Biochemist: The target is the bacterial toxin HigB-2: MHFIETSVFTRRIVELLSDDEYRELQAYLFNFPDAGKLIPGSGGLRKLRWSIAGTGRRGGVRVIYYWVVQQDIILFLFAFRKNERADLTPEQIRALRQVVEKEYP

The starting binder is a nanobody: DVQLVESGGGLVQPGGSLRLSCAASGFTISSRNMGWFRQAPGKEREFIGAINGKTGSTFYAVSVKGRFTISRDNSKNTLYLQMNSLRPEDTAVYYCAAMSFDDSPDLEEIDYWGQGTLVTVSS

This is the structural model for those sequences.
Amino acid sequence: MHFIETSVFTRRIVELLSDDEYRELQAYLFNFPDAGKLIPGSGGLRKLRWSIAGTGRRGGVRVIYYWVVQQDIILFLFAFRKNERADLTPEQIRALRQVVEKEYP
Amino acid sequence: DVQLVESGGGLVQPGGSLRLSCAASGFTISSRNMGWFRQAPGKEREFIGAINGKTGSTFYAVSVKGRFTISRDNSKNTLYLQMNSLRPEDTAVYYCAAMSFDDSPDLEEIDYWGQGTLVTVSS
């Protein structure tokens, strides 16, 4: 399995998780690539609620990704904390879907 | 109705081993991802590992990797946690969990919890 990151995701994930916490997230998705809930109307985008690290009470991280089943690729699109923002708007979902459609039509 | 009943907890010395069981009723355990969580006194409940219902693949938190093993017996509808090389920091109430379909190890997304079984690691 290959993990690919957008530049936005890369900037966000280093703010949100330690390297070890991010490796755990990757290891989880390696074994459970369909763990994120499908976002309705998104063309296959998934939202994972990640709070496995027992390191604190800072709230979980939300990860938006796309699983390219045939190529065994996880494309990480965006990440945020639960308390930083409400869920994604339809406009934001459309923007992320366009990124996926450009790379994997 | 769905029910999860943990058993096998107790007092064990550091370096010891213990096997926990989680008997499920009201659903077939292979139809869901199943997980183990624990809660030490004064701490939040933490995820320690899961088994994928479809594939049987397992994942473990770093704190227990190499020491704990999740398995299941689908004919008995029972999930197991084998705990080896136990340490005092493993002292906690251990919970099994039926995770959502499209599941996340987020506590907010857990469909069903067991009642818990206490494990104490002390000399």
């Amino acid at each position: 399995m290959h993990f690919i990151e957008t530049s936005v995701f890369t900037r966000r994930i280093v703010e949100l998780l330690s390297d070890d916490e991010y490796r755990e997230l990757q290891a989880y998705l390696f074994n459970f690539p369909d763990a994120g809930k499908l976002i309705p109307g998104s063309g296959g985008l998934r939202k994972l609620r990640w709070s496995i690290a027992g390191t604190g009470r800072r709230g979980g991280v939300r990860v938006i990704y796309y699983w390219v089943v045939q190529q065994d690729i996880i494309l990480f699109l965006f990440a945020f904390r639960k308390n930083e923002r409400a869920d994604l708007t339809p406009e934001q979902i459309r923007a992320l879907r366009q990124v996926v459609e450009k790379e994997y039509p | 109705d769905v029910q999860l009943v943990e058993s096998g907890g107790g007092l064990v010395q550091p370096g010891g081993s213990l096997r926990l069981s989680c008997a499920a009723s009201g659903f077939t355990i292979s139809s869901r991802n199943m997980g183990w969580f624990r809660q030490a006194p004064g701490k939040e409940r933490e995820f320690i590992g899961a088994i994928n219902g479809k594939t049987g693949s397992t994942f473990y938190a770093v704190s227990v990797k190499g020491r704990f093993t999740i398995s299941r017996d689908n004919s008995k509808n029972t999930l197991y946690l084998q705990m080896n090389s136990l340490r005092p920091e493993d002292t906690a109430v251990y919970y099994c969990a039926a995770m959502s379909f499209d599941d996340s190890p987020d506590l907010e997304e857990i469909d069903y919890w067991g009642q818990g079984t206490l494990v104490t690691v002390s000399s």

Where do they meet?

Structural biologist: The site spans a target helix carrying E24, A27, Y28 and N31, a loop from F32 to K37, and a strand from R46 to W50, with neighboring loop residues such as I52. The nanobody's CDR2 faces the helix and target F32, while CDR3 reaches toward the basic target residues K37 and R49. Numbering is sequential along each chain, with no antibody scheme. The structures are computed rather than measured, so every effect on binding is a prediction too.

Biochemist: What does F101->L do in CDR3?

Structural biologist: It is predicted to be tolerated, ranking about level with the start, which remains our baseline, the best design so far. Neither residue holds a steady contact with the target, and here one hydrophobic side chain seems able to stand in for the other.

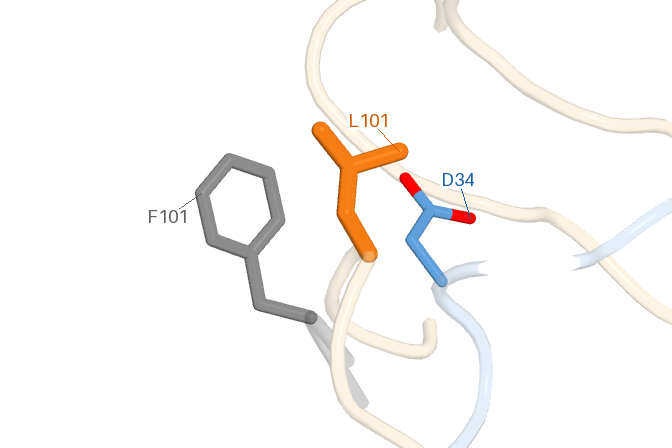
F101->L near target D34, with the old side chain gray, the new one orange and the target blue. The close-ups each come from a single predicted structure, whose polar contacts are dashed; the description keeps to bonds found in a majority of the models.

Biochemist: And N33->W, in CDR1?

Structural biologist: That mutation is predicted to be damaging. Binder N33 rests against target F32, whereas the tryptophan design cannot be placed reliably on the target. The indole may be too large for the space, but there are no dependable new contacts to check that against.

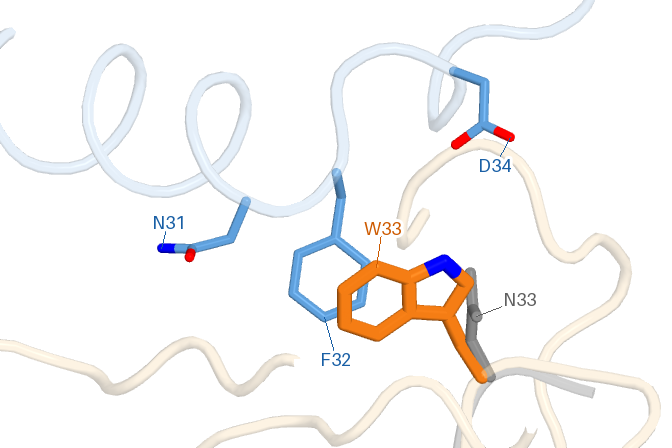
N33->W laid onto the earlier design's pose, with target N31, F32 and D34.

Biochemist: How does D103->G fare in CDR3?

Structural biologist: It is predicted to be strongly advantageous and becomes the baseline. The aspartate's backbone hydrogen-bonds to the backbone of target A35, while the glycine's bonds to target Y28. Binder F47 shifts from target I52 to Y28, and packing is lost between binder S104 and target R49, and between binder P105 and target I52. Glycine's backbone freedom may let the loop settle with less strain.

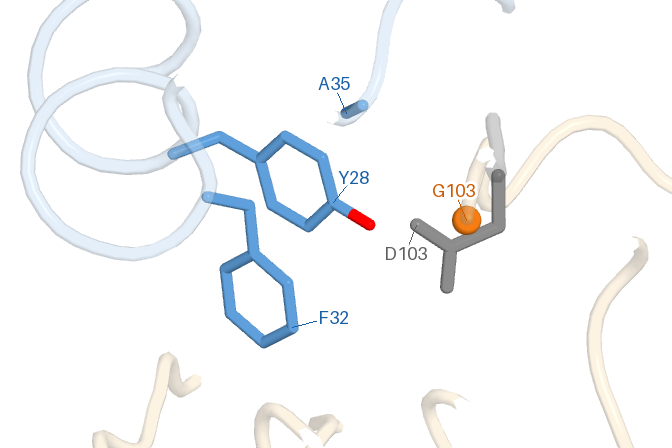
D103->G with target Y28, F32 and A35.

Biochemist: With that glycine in place, what about S104->T next door?

Structural biologist: The prediction is that it is damaging. Serine hydrogen-bonds to the backbone of target R49. Threonine instead lies against target A35 and L48, and binder F47 loses target Y28. The added methyl group probably fits awkwardly so close to the strand.

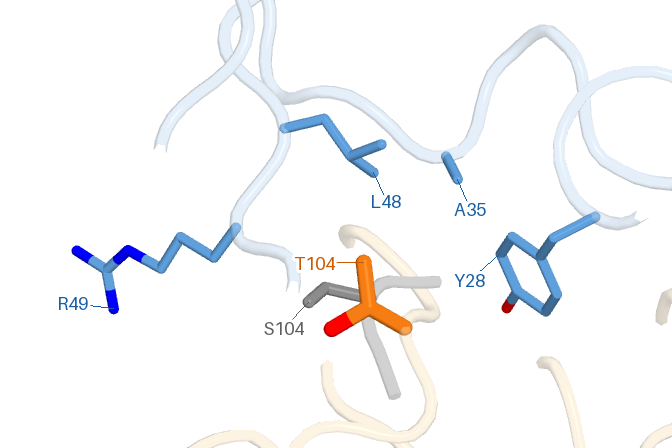
S104->T with target Y28, A35, L48 and R49.

Biochemist: What comes of L107->P, further along CDR3?

Structural biologist: This design is predicted to be advantageous, so the proline joins G103 in the baseline. Neither leucine nor proline touches the target consistently, but binder S104 regains its packing against target R49. Proline restricts the backbone and may help by holding the loop in a suitable shape.

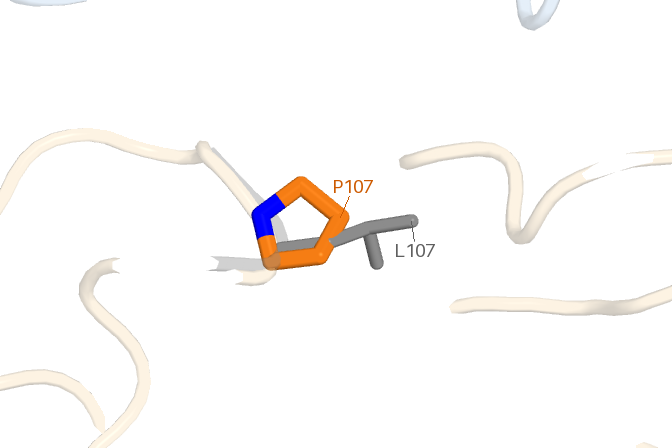
L107->P, with no target residue close enough to be drawn.

Biochemist: Suppose CDR3 takes an aromatic residue, D102->Y.

Structural biologist: That is predicted to be damaging. The aspartate lies against target K37. Tyrosine spreads across target A35, G36 and K37 and takes over the backbone hydrogen bond to A35 that binder G103 makes in this baseline. G103 turns to target Y28, and binder S104 stops packing against target R49. The wider contact apparently fails to make up for this rearrangement or for losing a negative charge beside a lysine.

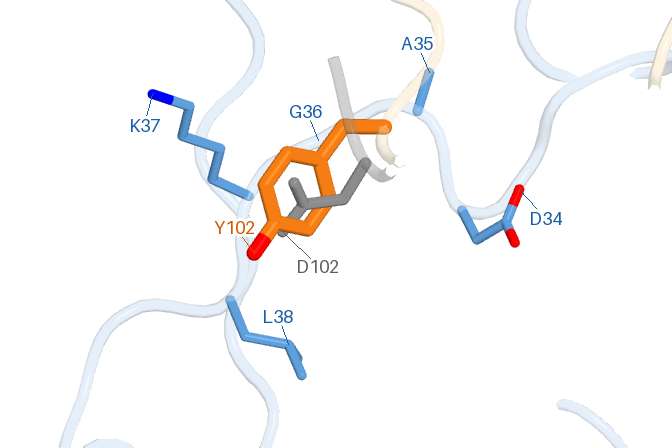
D102->Y with the target loop from D34 to L38.

Biochemist: Over in CDR2, what does F59->I do?

Structural biologist: It is predicted to be severely damaging. The phenylalanine spans target E24, A27, Y28, F32 and I52, and isoleucine no longer reaches E24 or I52. The backbone hydrogen bonds from binder T58 to target N31 and from binder V62 to target E24 also go, as does binder F47's contact with target Y28. A broad, flat ring seems to seat this face against the helix in a way a shorter, branched chain cannot.

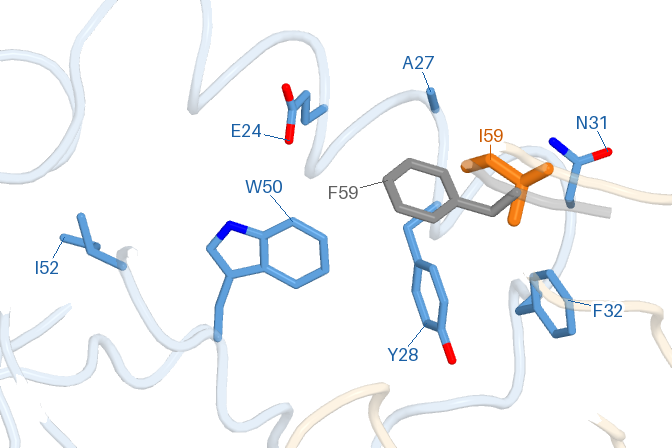
F59->I with target E24, A27, Y28, F32 and I52.

Biochemist: What about a small residue in CDR3, D102->A?

Structural biologist: Alanine is predicted to be damaging there. It gives up the contact with target K37 and takes the backbone bond to target A35, with the same changes at binder G103 and S104 as the tyrosine design. Since small and large neutral residues both fall short, the missing carboxylate is a likelier cause than size.

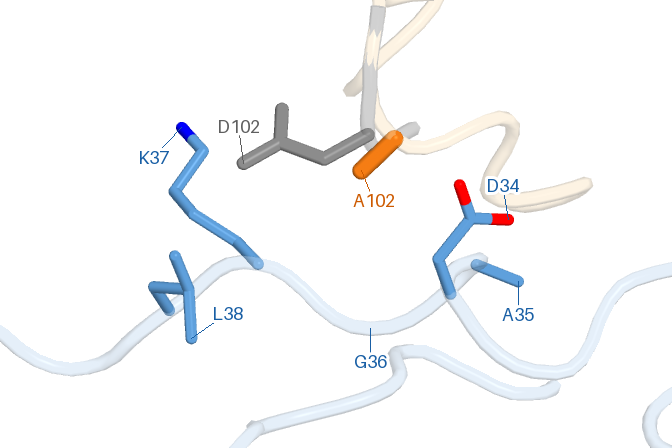
D102->A with target A35, G36 and K37.

Biochemist: And reversing the charge, with D102->R?

Structural biologist: Here the mutation is predicted to be very damaging. Arginine lies against target A35 as well as K37, but brings its positive charge close to target R46. Binder G103 and S104 change as before, and binder D106 loses a hydrogen bond to target S51. The order of acidic, then neutral, then basic suggests that this position responds to the target's positive charge.

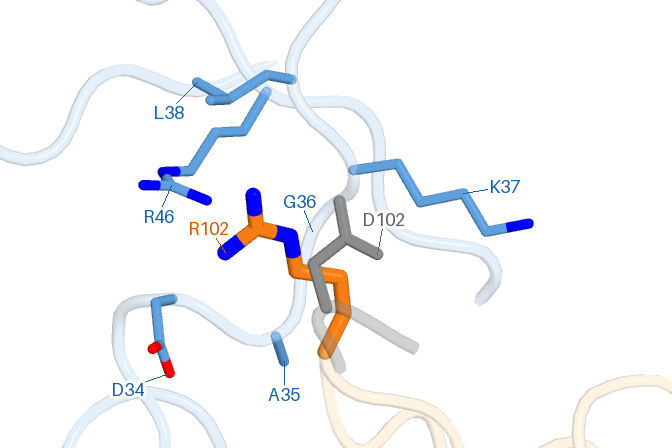
D102->R with target A35, K37 and R46.

Biochemist: How does P105->A, in the middle of CDR3, compare with the baseline?

Structural biologist: It is predicted to be strongly damaging. The proline ring nestles against target Y28 and W50, whereas alanine only grazes Y28. On either side, binder S104 loses its packing against target R49 and binder D106 its bond to target S51. Proline pairs well with aromatic rings, and it probably supplies both a contact surface and a fixed turn.

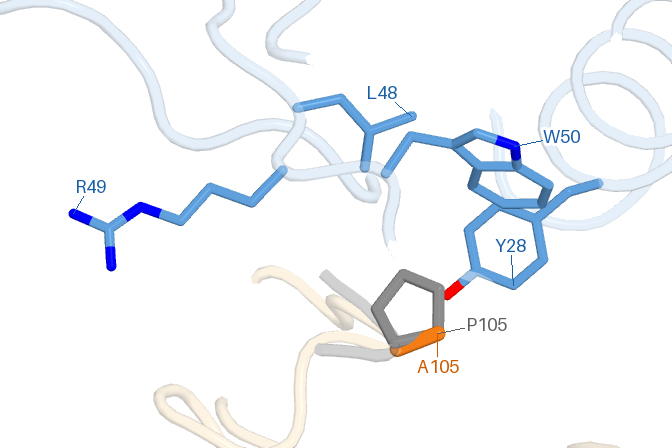
P105->A with target Y28, L48, R49 and W50.

Biochemist: What does S104->T do now that the baseline carries P107?

Structural biologist: In this setting it is predicted to be severely damaging. Threonine keeps the hydrogen bond to the backbone of target R49 but loses serine's packing against that residue, and binder G103 loses its backbone bond to target A35. Threonine thus falls short with or without the R49 bond, which points to its branched shape as the difficulty.

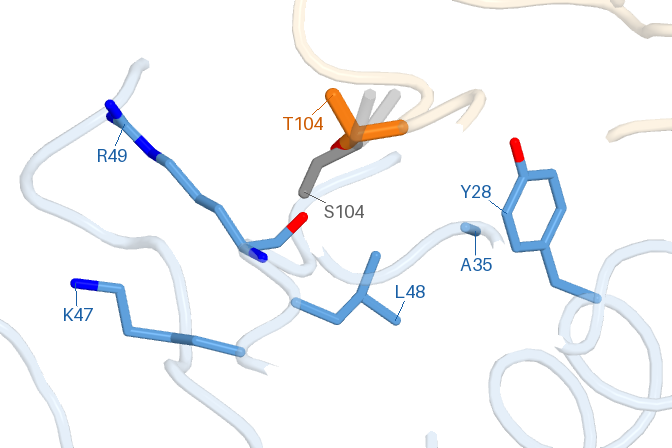
S104->T with target Y28, A35, K47, L48 and R49.

Biochemist: And E109->W, toward the end of CDR3?

Structural biologist: That design is predicted to be highly damaging. Glutamate forms a salt bridge with target R49, while tryptophan lies against target K37 and R49 without pairing with either charge. Binder G103 switches from target A35 to Y28, and binder S104's packing and D106's hydrogen bond are lost. The bulky ring may be disturbing the loop, beyond any cost of removing the charge.

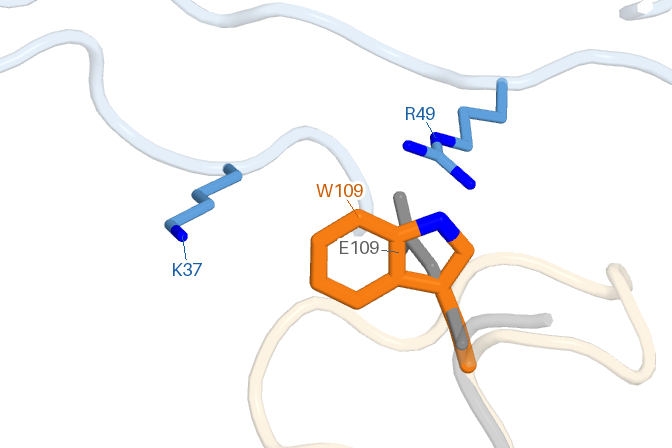
E109->W with target K37 and R49.

Biochemist: What happens with A50->I in CDR2?

Structural biologist: A strongly damaging effect is predicted. Both residues touch target F32, but with isoleucine, binder N52 and S57 lose their contacts with target N31, and binder F47 loses target Y28. The larger side chain probably acts as a wedge where alanine lets the surfaces close.

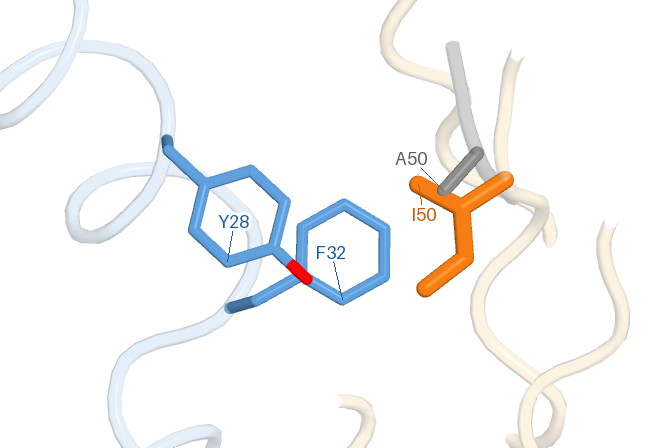
A50->I with target Y28 and F32.

Biochemist: And an aromatic at the same position, A50->Y?

Structural biologist: It too is predicted to be strongly damaging. Alanine's contact with target F32 gives way to a complex with no dependable arrangement, so I cannot describe the tyrosine's contacts. Together with isoleucine, it suggests there is very little room here.

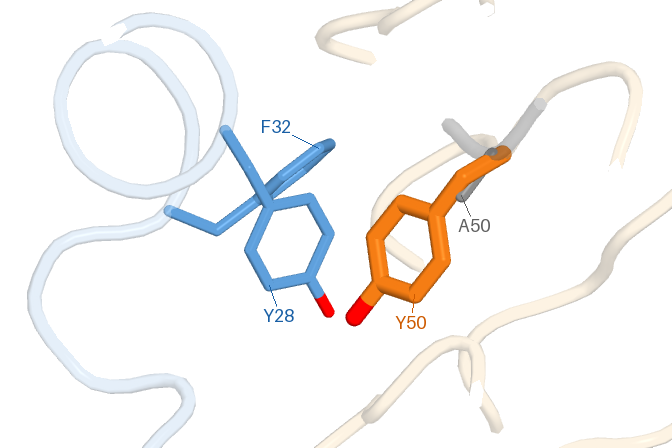
A50->Y with target Y28 and F32.

Biochemist: How about R32->Y in the binder's CDR1?

Structural biologist: It is predicted to be advantageous and enters the baseline alongside G103 and P107. Neither side chain contacts the target steadily. The difference appears in CDR3, where binder D102 gains backbone-to-backbone hydrogen bonds with target G36 and K37, while binder G103 releases target A35. Tyrosine may support that loop arrangement, and shedding a positive charge may suit this basic site, though both explanations are inferences.

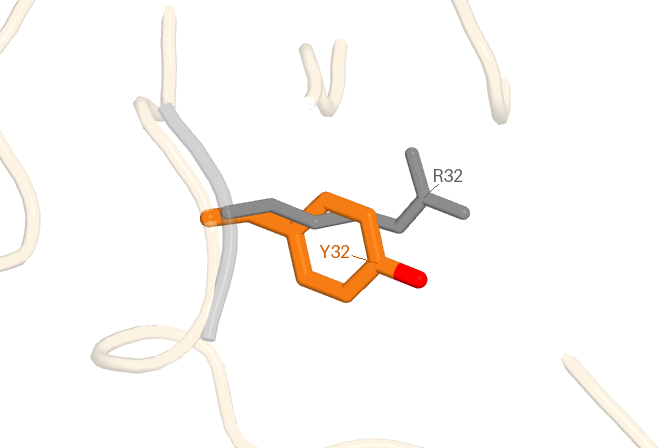
R32->Y, with no target residue close enough to be drawn.

Biochemist: What if a CDR3 acid is shortened, with E108->D?

Structural biologist: The mutation is predicted to be tolerated, with no clear change, so the baseline keeps E108. Glutamate forms a salt bridge with target R49, which the shorter aspartate only brushes. That bridge seems dispensable, perhaps because binder D106 and E109 also engage the arginine.

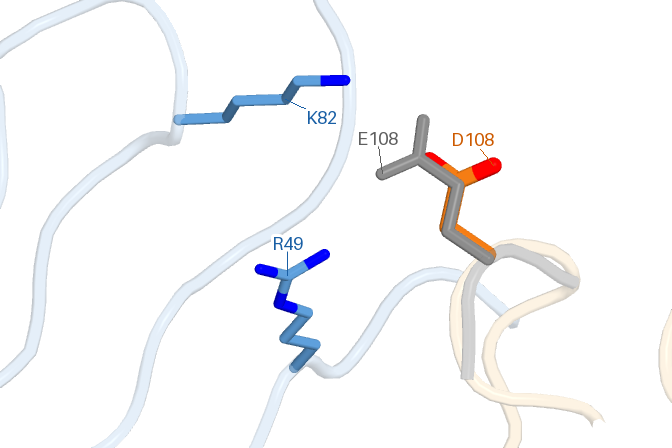
E108->D with target R49 and K82.

Biochemist: And neutralizing its neighbor, with E109->Q?

Structural biologist: That is also predicted to be tolerated, and the baseline stays as it is. Glutamine still lies along target R49, though the salt bridge goes, as does binder D106's bond to target S51. Set beside the tryptophan design, this suggests that a slender polar shape matters more at position 109 than the charge itself.

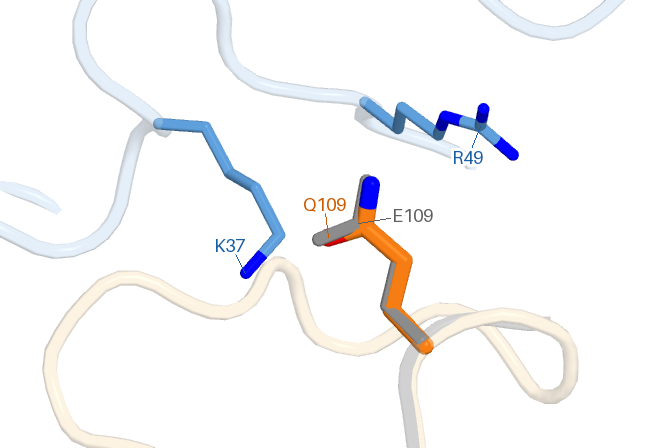
E109->Q with target K37 and R49.

Biochemist: What does F101->S do in CDR3?

Structural biologist: Serine is predicted to be very damaging. Both residues merely skim target D34 and A35, so their own contacts do not explain it. However, binder D102 loses its backbone bonds to target G36 and K37 and its packing against K37, and binder G103 returns to target A35. Since leucine is tolerated in the starting design, hydrophobic bulk here may brace the loop from within the nanobody.

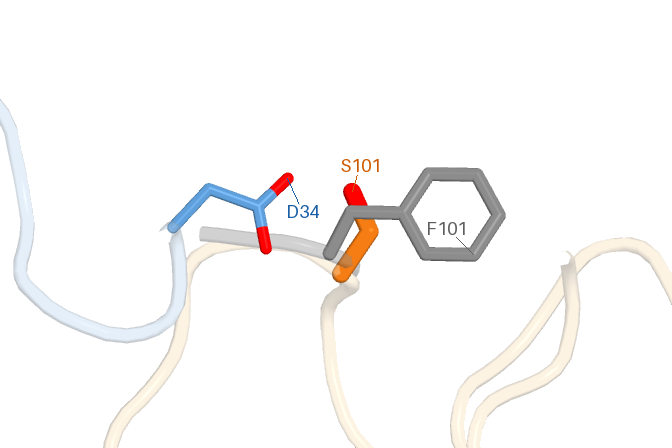
F101->S with target D34.

Biochemist: And N52->M in CDR2?

Structural biologist: It is predicted to be severely damaging. Asparagine hydrogen-bonds to the backbone of target N31 and rests against target F32, while the methionine design has no trustworthy placement. Methionine is longer and lacks the amide that can donate such a bond, and either difference could be responsible.

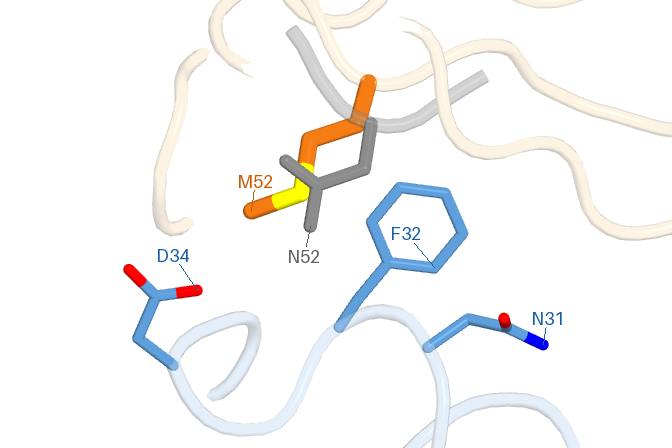
N52->M with target N31, F32 and D34.

Biochemist: Which design comes out best overall?

Structural biologist: The one carrying R32->Y, D103->G and L107->P. It is predicted to be strongly advantageous over the start, and its interface is modeled with confidence. Its sequence is: DVQLVESGGGLVQPGGSLRLSCAASGFTISSYNMGWFRQAPGKEREFIGAINGKTGSTFYAVSVKGRFTISRDNSKNTLYLQMNSLRPEDTAVYYCAAMSFDGSPDPEEIDYWGQGTLVTVSS

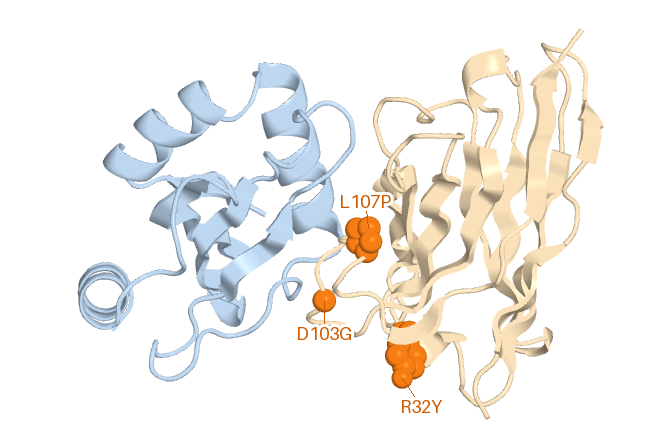
The whole final complex, with the target pale blue, the binder pale orange and the side chains that differ from the start as orange spheres.

Biochemist: So what does this target want from a binder?

Structural biologist: Around target Y28 and F32, the predictions favor a close fit: a broad aromatic ring at binder position 59, a small residue at 50, and asparagine at 52 to bond with the backbone of target N31. The larger replacements at binder positions 33, 50 and 52 are all disfavored.

In CDR3, they favor P105 against target Y28 and W50, an unbranched serine at 104 beside the backbone of target R49, and an acid at 102 next to target K37. The acids at binder 108 and 109 each accept a conservative replacement, but tryptophan at 109 and a positive charge at 102 are best avoided.

The predictions also favor residues that appear to shape the binder's loop: glycine at 103, proline at 107, tyrosine at 32 and a hydrophobic side chain at 101. These offer the target little side-chain contact of their own, and their likely role is to hold the contacting residues in position.